A Nanobody on a Bacterial SCP2 Domain-Containing Protein, Residue by Residue

What stands out on this patch of the target? A histidine on a helix, able both to hydrogen-bond and to offer its ring for packing, with small alanines on one side and a cluster of acidic residues on the other. The target is an SCP2 domain-containing protein from bacteria, and the binder is a nanobody. Every structure and every outcome described here is computed; none has been measured.

Target sequence: MASITHDLIEIAYKRFVEELPALEKLRLVARLELRGRGDVQVFRVSAPGPEISKGEPEDSRIEISVPRADFNDLADADLEHWHAAFEHGVVRVGGDPGVIRLLGGVIAKHEARTKLKKGR
Starting nanobody: EVQLVESGGGLVQAGGSLRLSCAASGSDFSLSPVGWYRQAPGKQRVVVASIFSSSRIYYSNSVKGRFTISRDNAKNTVYLQMNSLKPEDTAVYYCWLRDKNRRDYWGQGTQVTVSS

Modelled complex:
């Protein structure tokens, strides 16, 4: 049975893939932690798909931690909002350093392409 | 029906300041995500700054430290204070609001031109 949280994770996934199609090719498995008042929900989210399940994954290479209220705001936001949230310490990213660098490279390449068309 | 009306754009020299205003009607403004996007010639519309339902504020890296977004819920108005303007800030600036149903609303746009 799909939950509201499950639907928001699907929306966020679709948004990321629309902006960064290369991410599906990386076939990543993420541990998503949503921090609420007095509780924490953990999800396994994998590309492609997404495949989403509740509980601690054994095979995740990246960990993403976000307060639930901010996740609800960010789920349908563009990539720049997610990047700003990371820089503000709202979205925390951990896991395999090589995977984190790879994601950073994909995001940086995307940002460079969108900025190369600046007005003349 | 939600309506957004921007004002405050214009021509300014590099290093100068402008303040944009956006008056909203027809929405539950105090709970709605609001913000400013901009579109330079030949480019996609991109976010500049936003205030979300959690009251969290986000800035794009290109404007952080120079621009300040604020809202006045009593006046249903969102503001963008733009300081230390650069020629690359030249764009049409659009007010943005997202309603309870996740629908996006946009203003007509206001031109900001920064001369060197």
């Amino acid at each position: 049975m799909a939950s509201i949280t499950h639907d928001l994770i699907e929306i966020a996934y679709k948004r990321f893939v629309e902006e960064l199609p290369a991410l599906e090719k990386l076939r990543l498995v993420a541990r998503l932690e949503l921090r609420g008042r007095g509780d924490v929900q953990v999800f396994r989210v994998s590309a492609p798909g997404p495949e989403i399940s509740k509980g601690e994954p054994e095979d995740s290479r990246i960990e993403i931690s976000v307060p639930r209220a901010d996740f609800n705001d960010l789920a349908d936001a563009d990539l720049e909002h997610w990047h700003a949230a990371f820089e503000h310490g709202v979205v925390r990213v951990g896991g395999d350093p090589g995977v984190i660098r790879l994601l950073g490279g994909v995001i940086a390449k995307h940002e460079a392409r969108t900025k190369l068309k600046k007005g003349r | 029906e939600v309506q957004l009306v921007e004002s405050g754009g214009g021509l300014v020299q590099a290093g100068g300041s402008l303040r944009l205003s956006c008056a909203a009607s027809g929405s539950d403004f105090s709970l709605s995500p609001v913000g400013w996007y901009r579109q330079a010639p030949g480019k996609q519309r991109v976010v500049v700054a936003s205030i979300f339902s959690s009251s969290r504020i986000y800035y794009s890296n290109s404007v952080k430290g120079r621009f300040t977004i604020s809202r006045d819920n009593a006046k249903n108005t969102v503001y963008l204070q733009m300081n230390s303007l650069k020629p690359e800030d030249t764009a049409v600036y659009y007010c943005w609001l997202r309603d309870k149903n996740r629908r996006d609303y946009w203003g007509q746009g206001t031109q900001v031109t920064v001369s060197s």

Residues are numbered sequentially along each chain shown. The histidine is the target's His81. Near it lie the target's Ala84, Ala85 and His88, and the acidic group includes Asp70, Asp73 and Asp76. In the starting model, the nanobody's second binding loop (CDR2) covers much of this surface, while Arg98 in CDR3 pairs with Asp76. The starting design is the first running best.

1. What happens when a small polar residue in CDR2 becomes a longer, greasy one, S50M?
Result: The variant is far less likely to bind, by the model, and the running best stays. Ser50 hydrogen-bonds to the target's His81 and lies against it; with Met50 the model settles on no reliable placement. Methionine's side chain cannot make that hydrogen bond, which may be part of the cost.

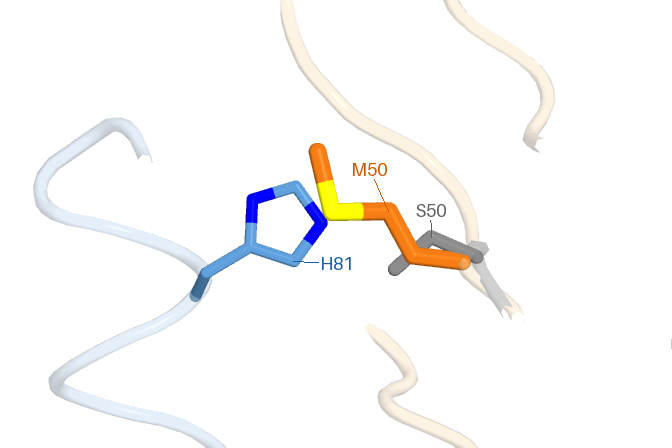
S50M laid onto the earlier design's pose, with the old side chain gray, the new one orange and the target's His81 blue. Throughout, dashed lines are the polar contacts of just the one model drawn; the discussion ignores those that don't recur across predictions.

2. Can one positive residue in CDR2 stand in for another, as in R56K?
Result: Predicted binding is reduced, and the running best is kept. Arg56 forms a salt bridge with the target's Asp70 and rests against Val90, but the model finds no dependable pose for Lys56. Since lysine keeps the positive charge, charge alone is probably not enough here.

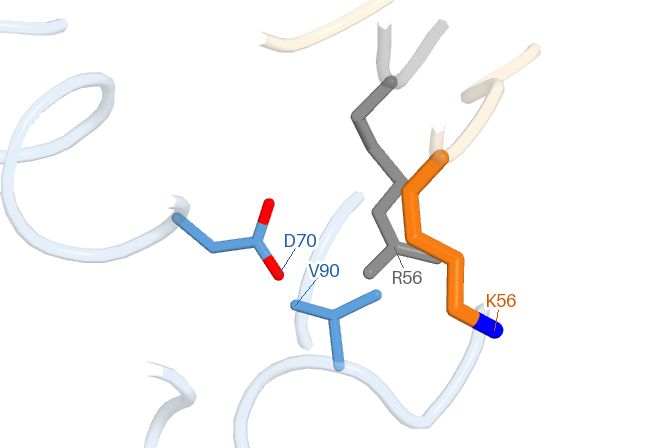
R56K, shown with the target's Asp70 and Val90.

3. How does CDR2 respond to a large aromatic residue in place of a small polar one, S54Y?
Result: This variant ranks lower, so the running best is unchanged. Ser54 hydrogen-bonds to the target's Asp73 through both its side chain and its backbone. The complex with Tyr54 is not modelled with confidence. A bulky aromatic ring may be a poor exchange for a small polar group beside acidic residues.

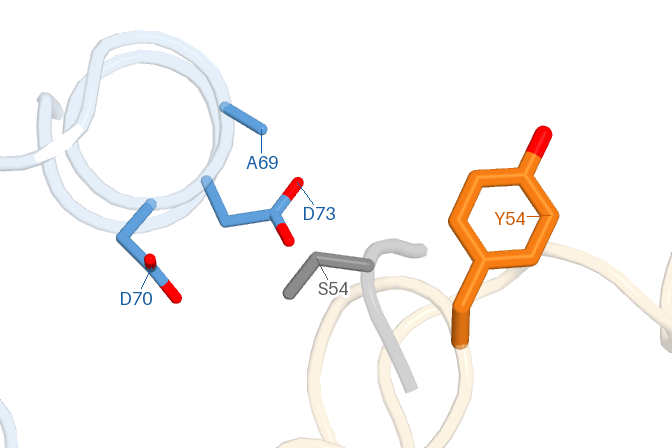
S54Y, shown with the target's Ala69, Asp70 and Asp73.

4. What if two swaps arrive together, S53K in CDR2 and R102M in CDR3?
Result: The pair comes out far behind in the prediction and is not carried forward. Before the swaps, Ser53 only grazes the target's Asp73, and Arg102 is lightly in touch with Leu8, Asn72 and Asp76. No trustworthy pose follows. Losing a positive charge near Asp76 could hurt, but the two swaps cannot be told apart.

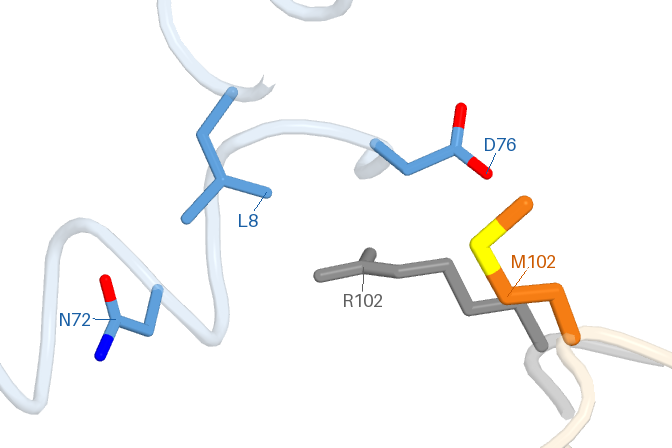
R102M laid onto the earlier design's pose, with the target's Leu8, Asn72 and Asp76.

5. What do Y58L in CDR2 and N101R in CDR3 do as a pair?
Result: The variant is far more likely to bind, by the model, and becomes the running best. Tyr58 lies against the target's His81, Ala84 and Ala85; Leu58 instead meets Ala85 and His88. Position 101 has no steady contact before or after. Elsewhere, Tyr37 gains a hydrogen bond to His81 and Phe52 reaches Asp70 and Leu74, while Ser54 gives up its hydrogen bonds to Asp73. A compact greasy side chain may suit the alanines, though this trial cannot divide the credit.

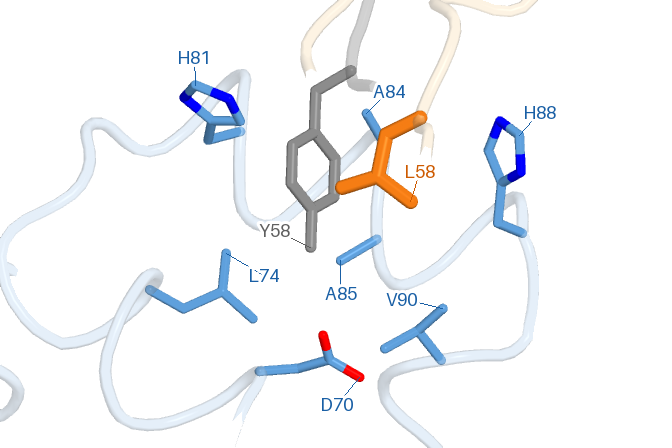
Y58L, shown with the target's Asp70, Leu74, His81, Ala84, Ala85, His88 and Val90.

6. In CDR2, what follows from replacing an aromatic residue with a smaller greasy one, F52L?
Result: Predicted binding is improved, and this variant is the new running best. Phe52 touches the target's Asp70, Asp73, Leu74 and His81; Leu52 keeps all but His81. Ser50 also stops packing against His81, while Pro33 now meets Asp73 and Leu58 adds Ala84. These mixed changes do not clearly explain the gain.

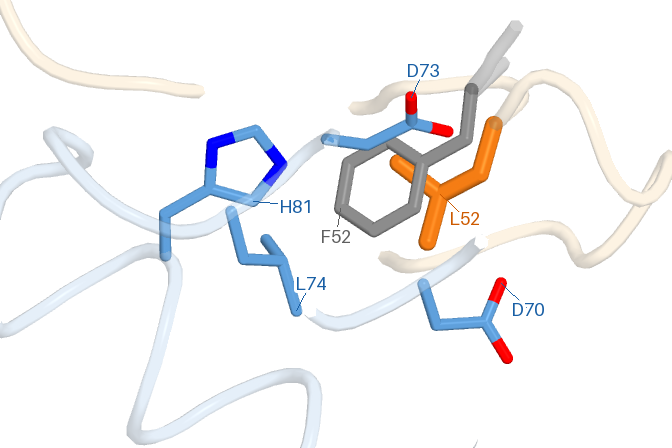
F52L, shown with the target's Asp70, Asp73, Leu74 and His81.

7. Will position 58 in CDR2 take a charged residue, L58K?
Result: The variant falls far behind in the prediction, leaving the running best in place. Leu58 nestles against the target's Ala84, Ala85 and His88, whereas Lys58 leaves the model without a convincing pose. Putting a charge against the alanines is probably unfavorable.

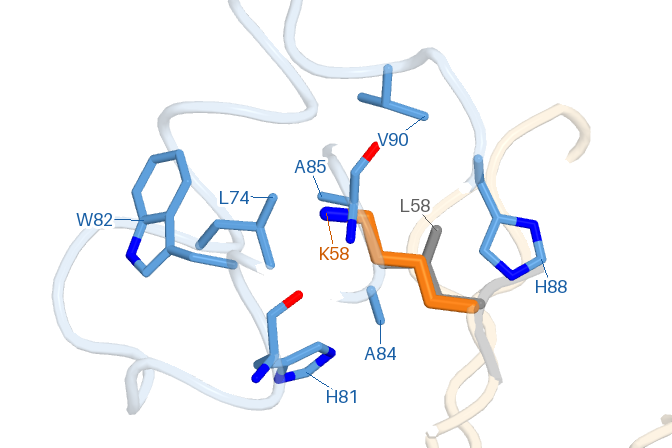
L58K laid onto the earlier design's pose, with the target's Leu74, His81, Trp82, Ala84, Ala85, His88 and Val90.

8. What changes when a CDR3 arginine gives way to a neutral polar residue, R98Q?
Result: It ranks far lower, and the running best holds. Arg98 makes a salt bridge with the target's Asp76 and a hydrogen bond to the backbone of Asp73. With Gln98, no pose is predicted reliably. Glutamine carries no charge, so it cannot replace the salt bridge, a likely reason for the drop.

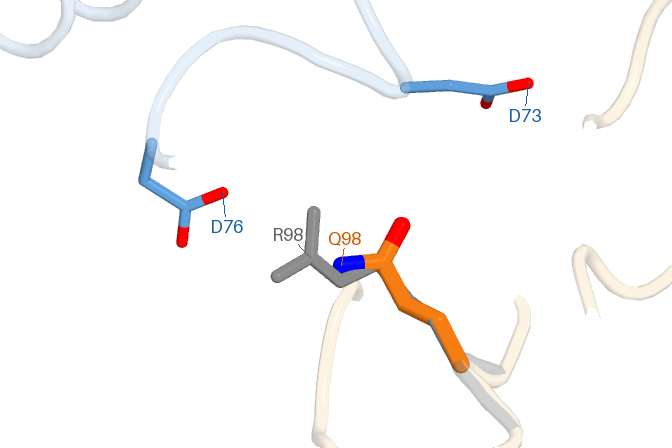
R98Q laid onto the earlier design's pose, with the target's Asp73 and Asp76.

9. How do S54K and Y59G, both in or beside CDR2, fare together?
Result: Predicted binding is much reduced, and neither swap is kept. Lys54 does gain ground, lying against the target's Pro67, Ala69 and Asp70 with a backbone hydrogen bond to Asp70. But Tyr59 had packed on His88 and bonded to it through its backbone, and Gly59 has only faint contact there. Arg56 also loses its salt bridge with Asp70 and its packing on Val90. These losses may outweigh the gains; which swap is to blame stays open.

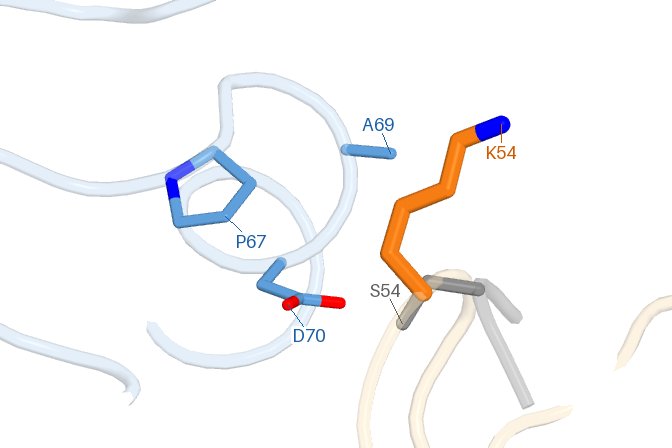
S54K, shown with the target's Pro67, Ala69 and Asp70.

10. What does the CDR3 swap R98K do, with one positive residue replacing another?
Result: The variant comes out ahead in the prediction and becomes the running best. Arg98 has both a salt bridge with the target's Asp76 and a hydrogen bond to the backbone of Asp73; Lys98 keeps only the salt bridge. Retaining the positive charge fits the result, but the contacts do not show why lysine should surpass arginine.

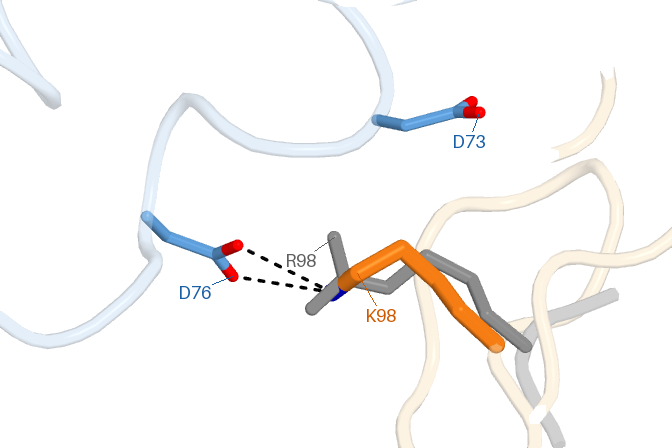
R98K, shown with the target's Asp73 and Asp76.

11. Does the exact shape of a greasy residue matter in CDR2, as L52I would test?
Result: By the model, this variant is far less likely to bind, so the running best remains. Leu52 packs against the target's Asp70 and Leu74, and Ile52 yields no pose the model trusts. The two side chains match in size and greasiness, so isoleucine's different branching is a plausible cause.

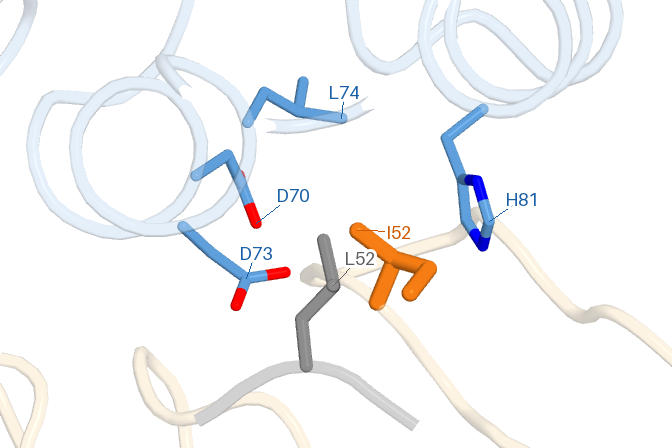
L52I, shown with the target's Asp70, Asp73, Leu74 and His81.

12. And what of a similar exchange nearby in CDR2, I57L?
Result: Predicted binding is essentially unchanged, and the running best is retained. Both Ile57 and Leu57 come only marginally near the target's His88. With so little contact to alter, a flat outcome is unsurprising.

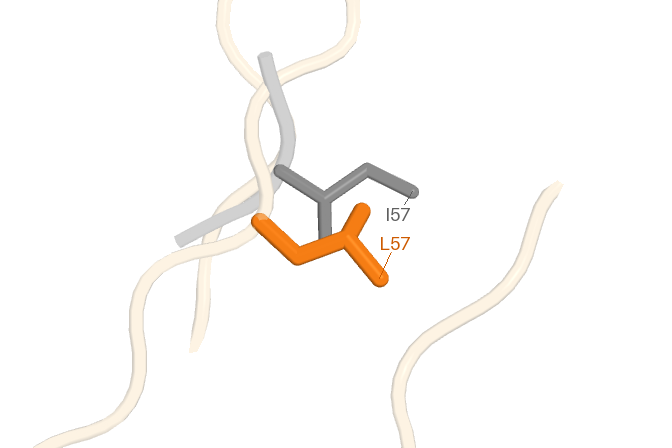
I57L, with no target residue close enough to be drawn.

13. What does a long, positive side chain bring to position 54 in CDR2, S54R?
Result: The variant ranks about level with the running best, which is not replaced. Ser54's hydrogen bond to the target's Asp70 disappears. Arg54 packs against Ala69 but sits near the target's Arg37, a like charge. New packing may roughly offset the lost bond and the repulsion.

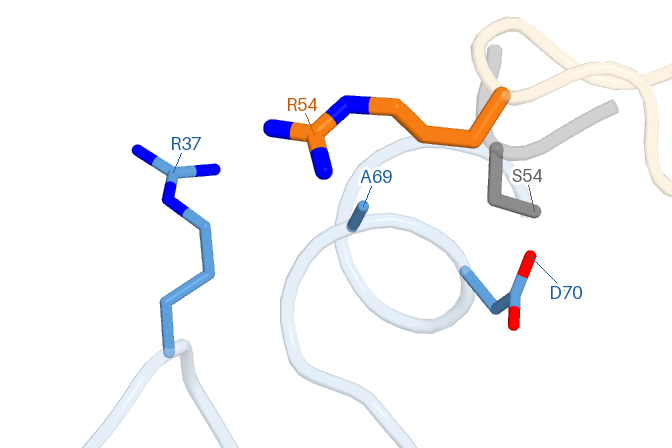
S54R, shown with the target's Arg37, Ala69 and Asp70.

14. What if CDR1 trades a rigid residue for a small polar one, P33S?
Result: There is no real change in predicted binding, and the running best stands. Pro33 packs on the target's Asp73, while Ser33 makes only slight contact. Ser54 compensates in part, gaining packing on Ala69 and hydrogen bonds to Asp73 from side chain and backbone, as Leu52 loses Asp70. Gains and losses seem to balance.

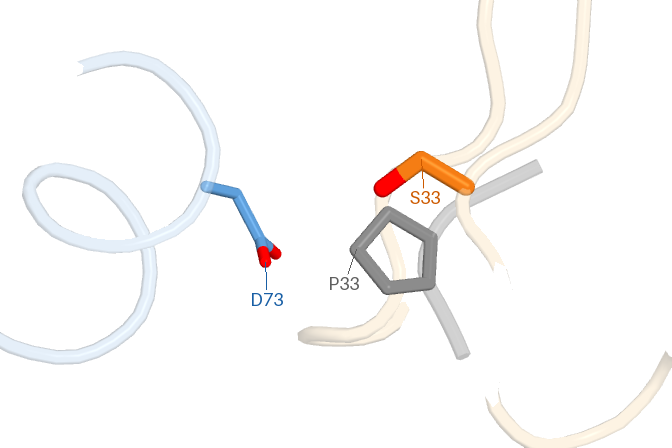
P33S, shown with the target's Asp73.

15. How does an aromatic residue at CDR2 position 58 compare with the leucine now there, L58Y?
Result: This variant ranks far lower and is set aside. Leu58 touches the target's Ala84, Ala85 and His88; Tyr58 trades His88 for His81. Tyr37 gains a hydrogen bond to Asp78, and Ser50 and Leu52 gain packing on His81, but Leu52 loses Asp70 and Leu74, and Pro33 loses Asp73. The larger ring may disturb its neighbors' packing. This single swap supports leucine at 58 in the current design.

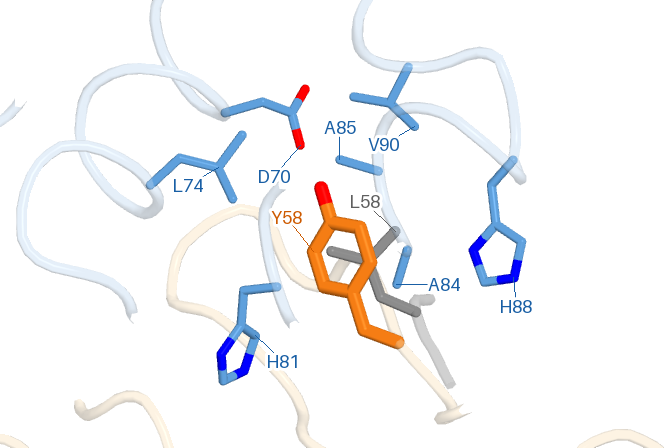
L58Y, shown with the target's Asp70, Leu74, His81, Ala84, Ala85, His88 and Val90.

16. Could a residue able to hydrogen-bond serve at CDR2 position 52, as in L52H?
Result: Predicted binding drops sharply, and the running best is unchanged. Leu52 packs on the target's Asp70 and Leu74. His52 hydrogen-bonds to Asp70 and His81 and packs on Asp73 and Leu74, so it looks better connected. Its polarity may cost more than those bonds return, but the contacts alone do not explain so large a fall.

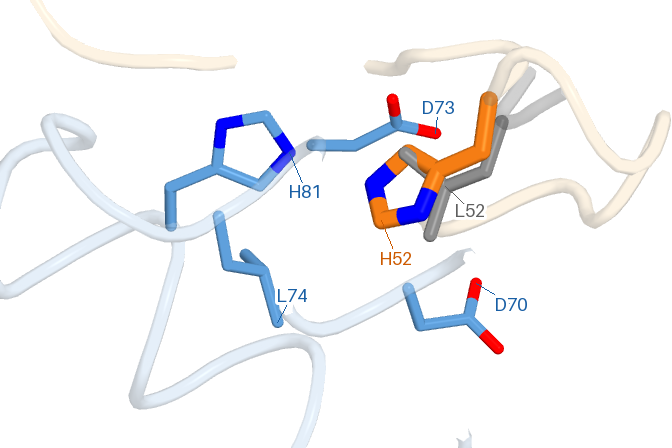
L52H, shown with the target's Asp70, Asp73, Leu74 and His81.

Which design leads overall? It is the one reached with R98K, which also carries Y58L, N101R and F52L. The model places it far ahead of the starting nanobody.

Final nanobody: EVQLVESGGGLVQAGGSLRLSCAASGSDFSLSPVGWYRQAPGKQRVVVASILSSSRILYSNSVKGRFTISRDNAKNTVYLQMNSLKPEDTAVYYCWLKDKRRRDYWGQGTQVTVSS

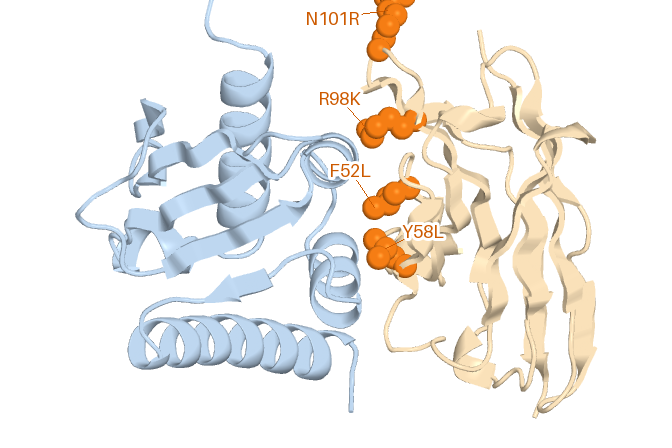
The whole final complex, target pale blue and binder pale orange, with the side chains that differ from the start as orange spheres.

What does this target want from a binder? The predictions favor a greasy CDR2 center flanked by positive charge. At position 58, leucine against the target's Ala84, Ala85 and His88 is favored over tyrosine and lysine. At 52, leucine beside Asp70 and Leu74 is favored over phenylalanine, isoleucine and histidine, so both shape and polarity seem to count.

Around that center, position 98 calls for a positive side chain to pair with Asp76, lysine more than arginine, and not neutral glutamine. Arginine at 56 suits Asp70 and Val90 better than lysine does. A small serine at 50 serves His81; methionine there is best avoided. Position 54 is more forgiving: serine and arginine rank alike, though tyrosine ranked lower in the starting design. Positions 33 and 57 tolerated the one swap each received.

Some advice stays tentative. Keeping Tyr59 near His88 and Arg102 near Asp76 looks prudent, but each was changed only alongside another residue. The share of N101R in the early gain is likewise unknown. One possible weakness remains in the final model: the binder's Asp104 sits close to the target's Asp76, where two negative charges should repel.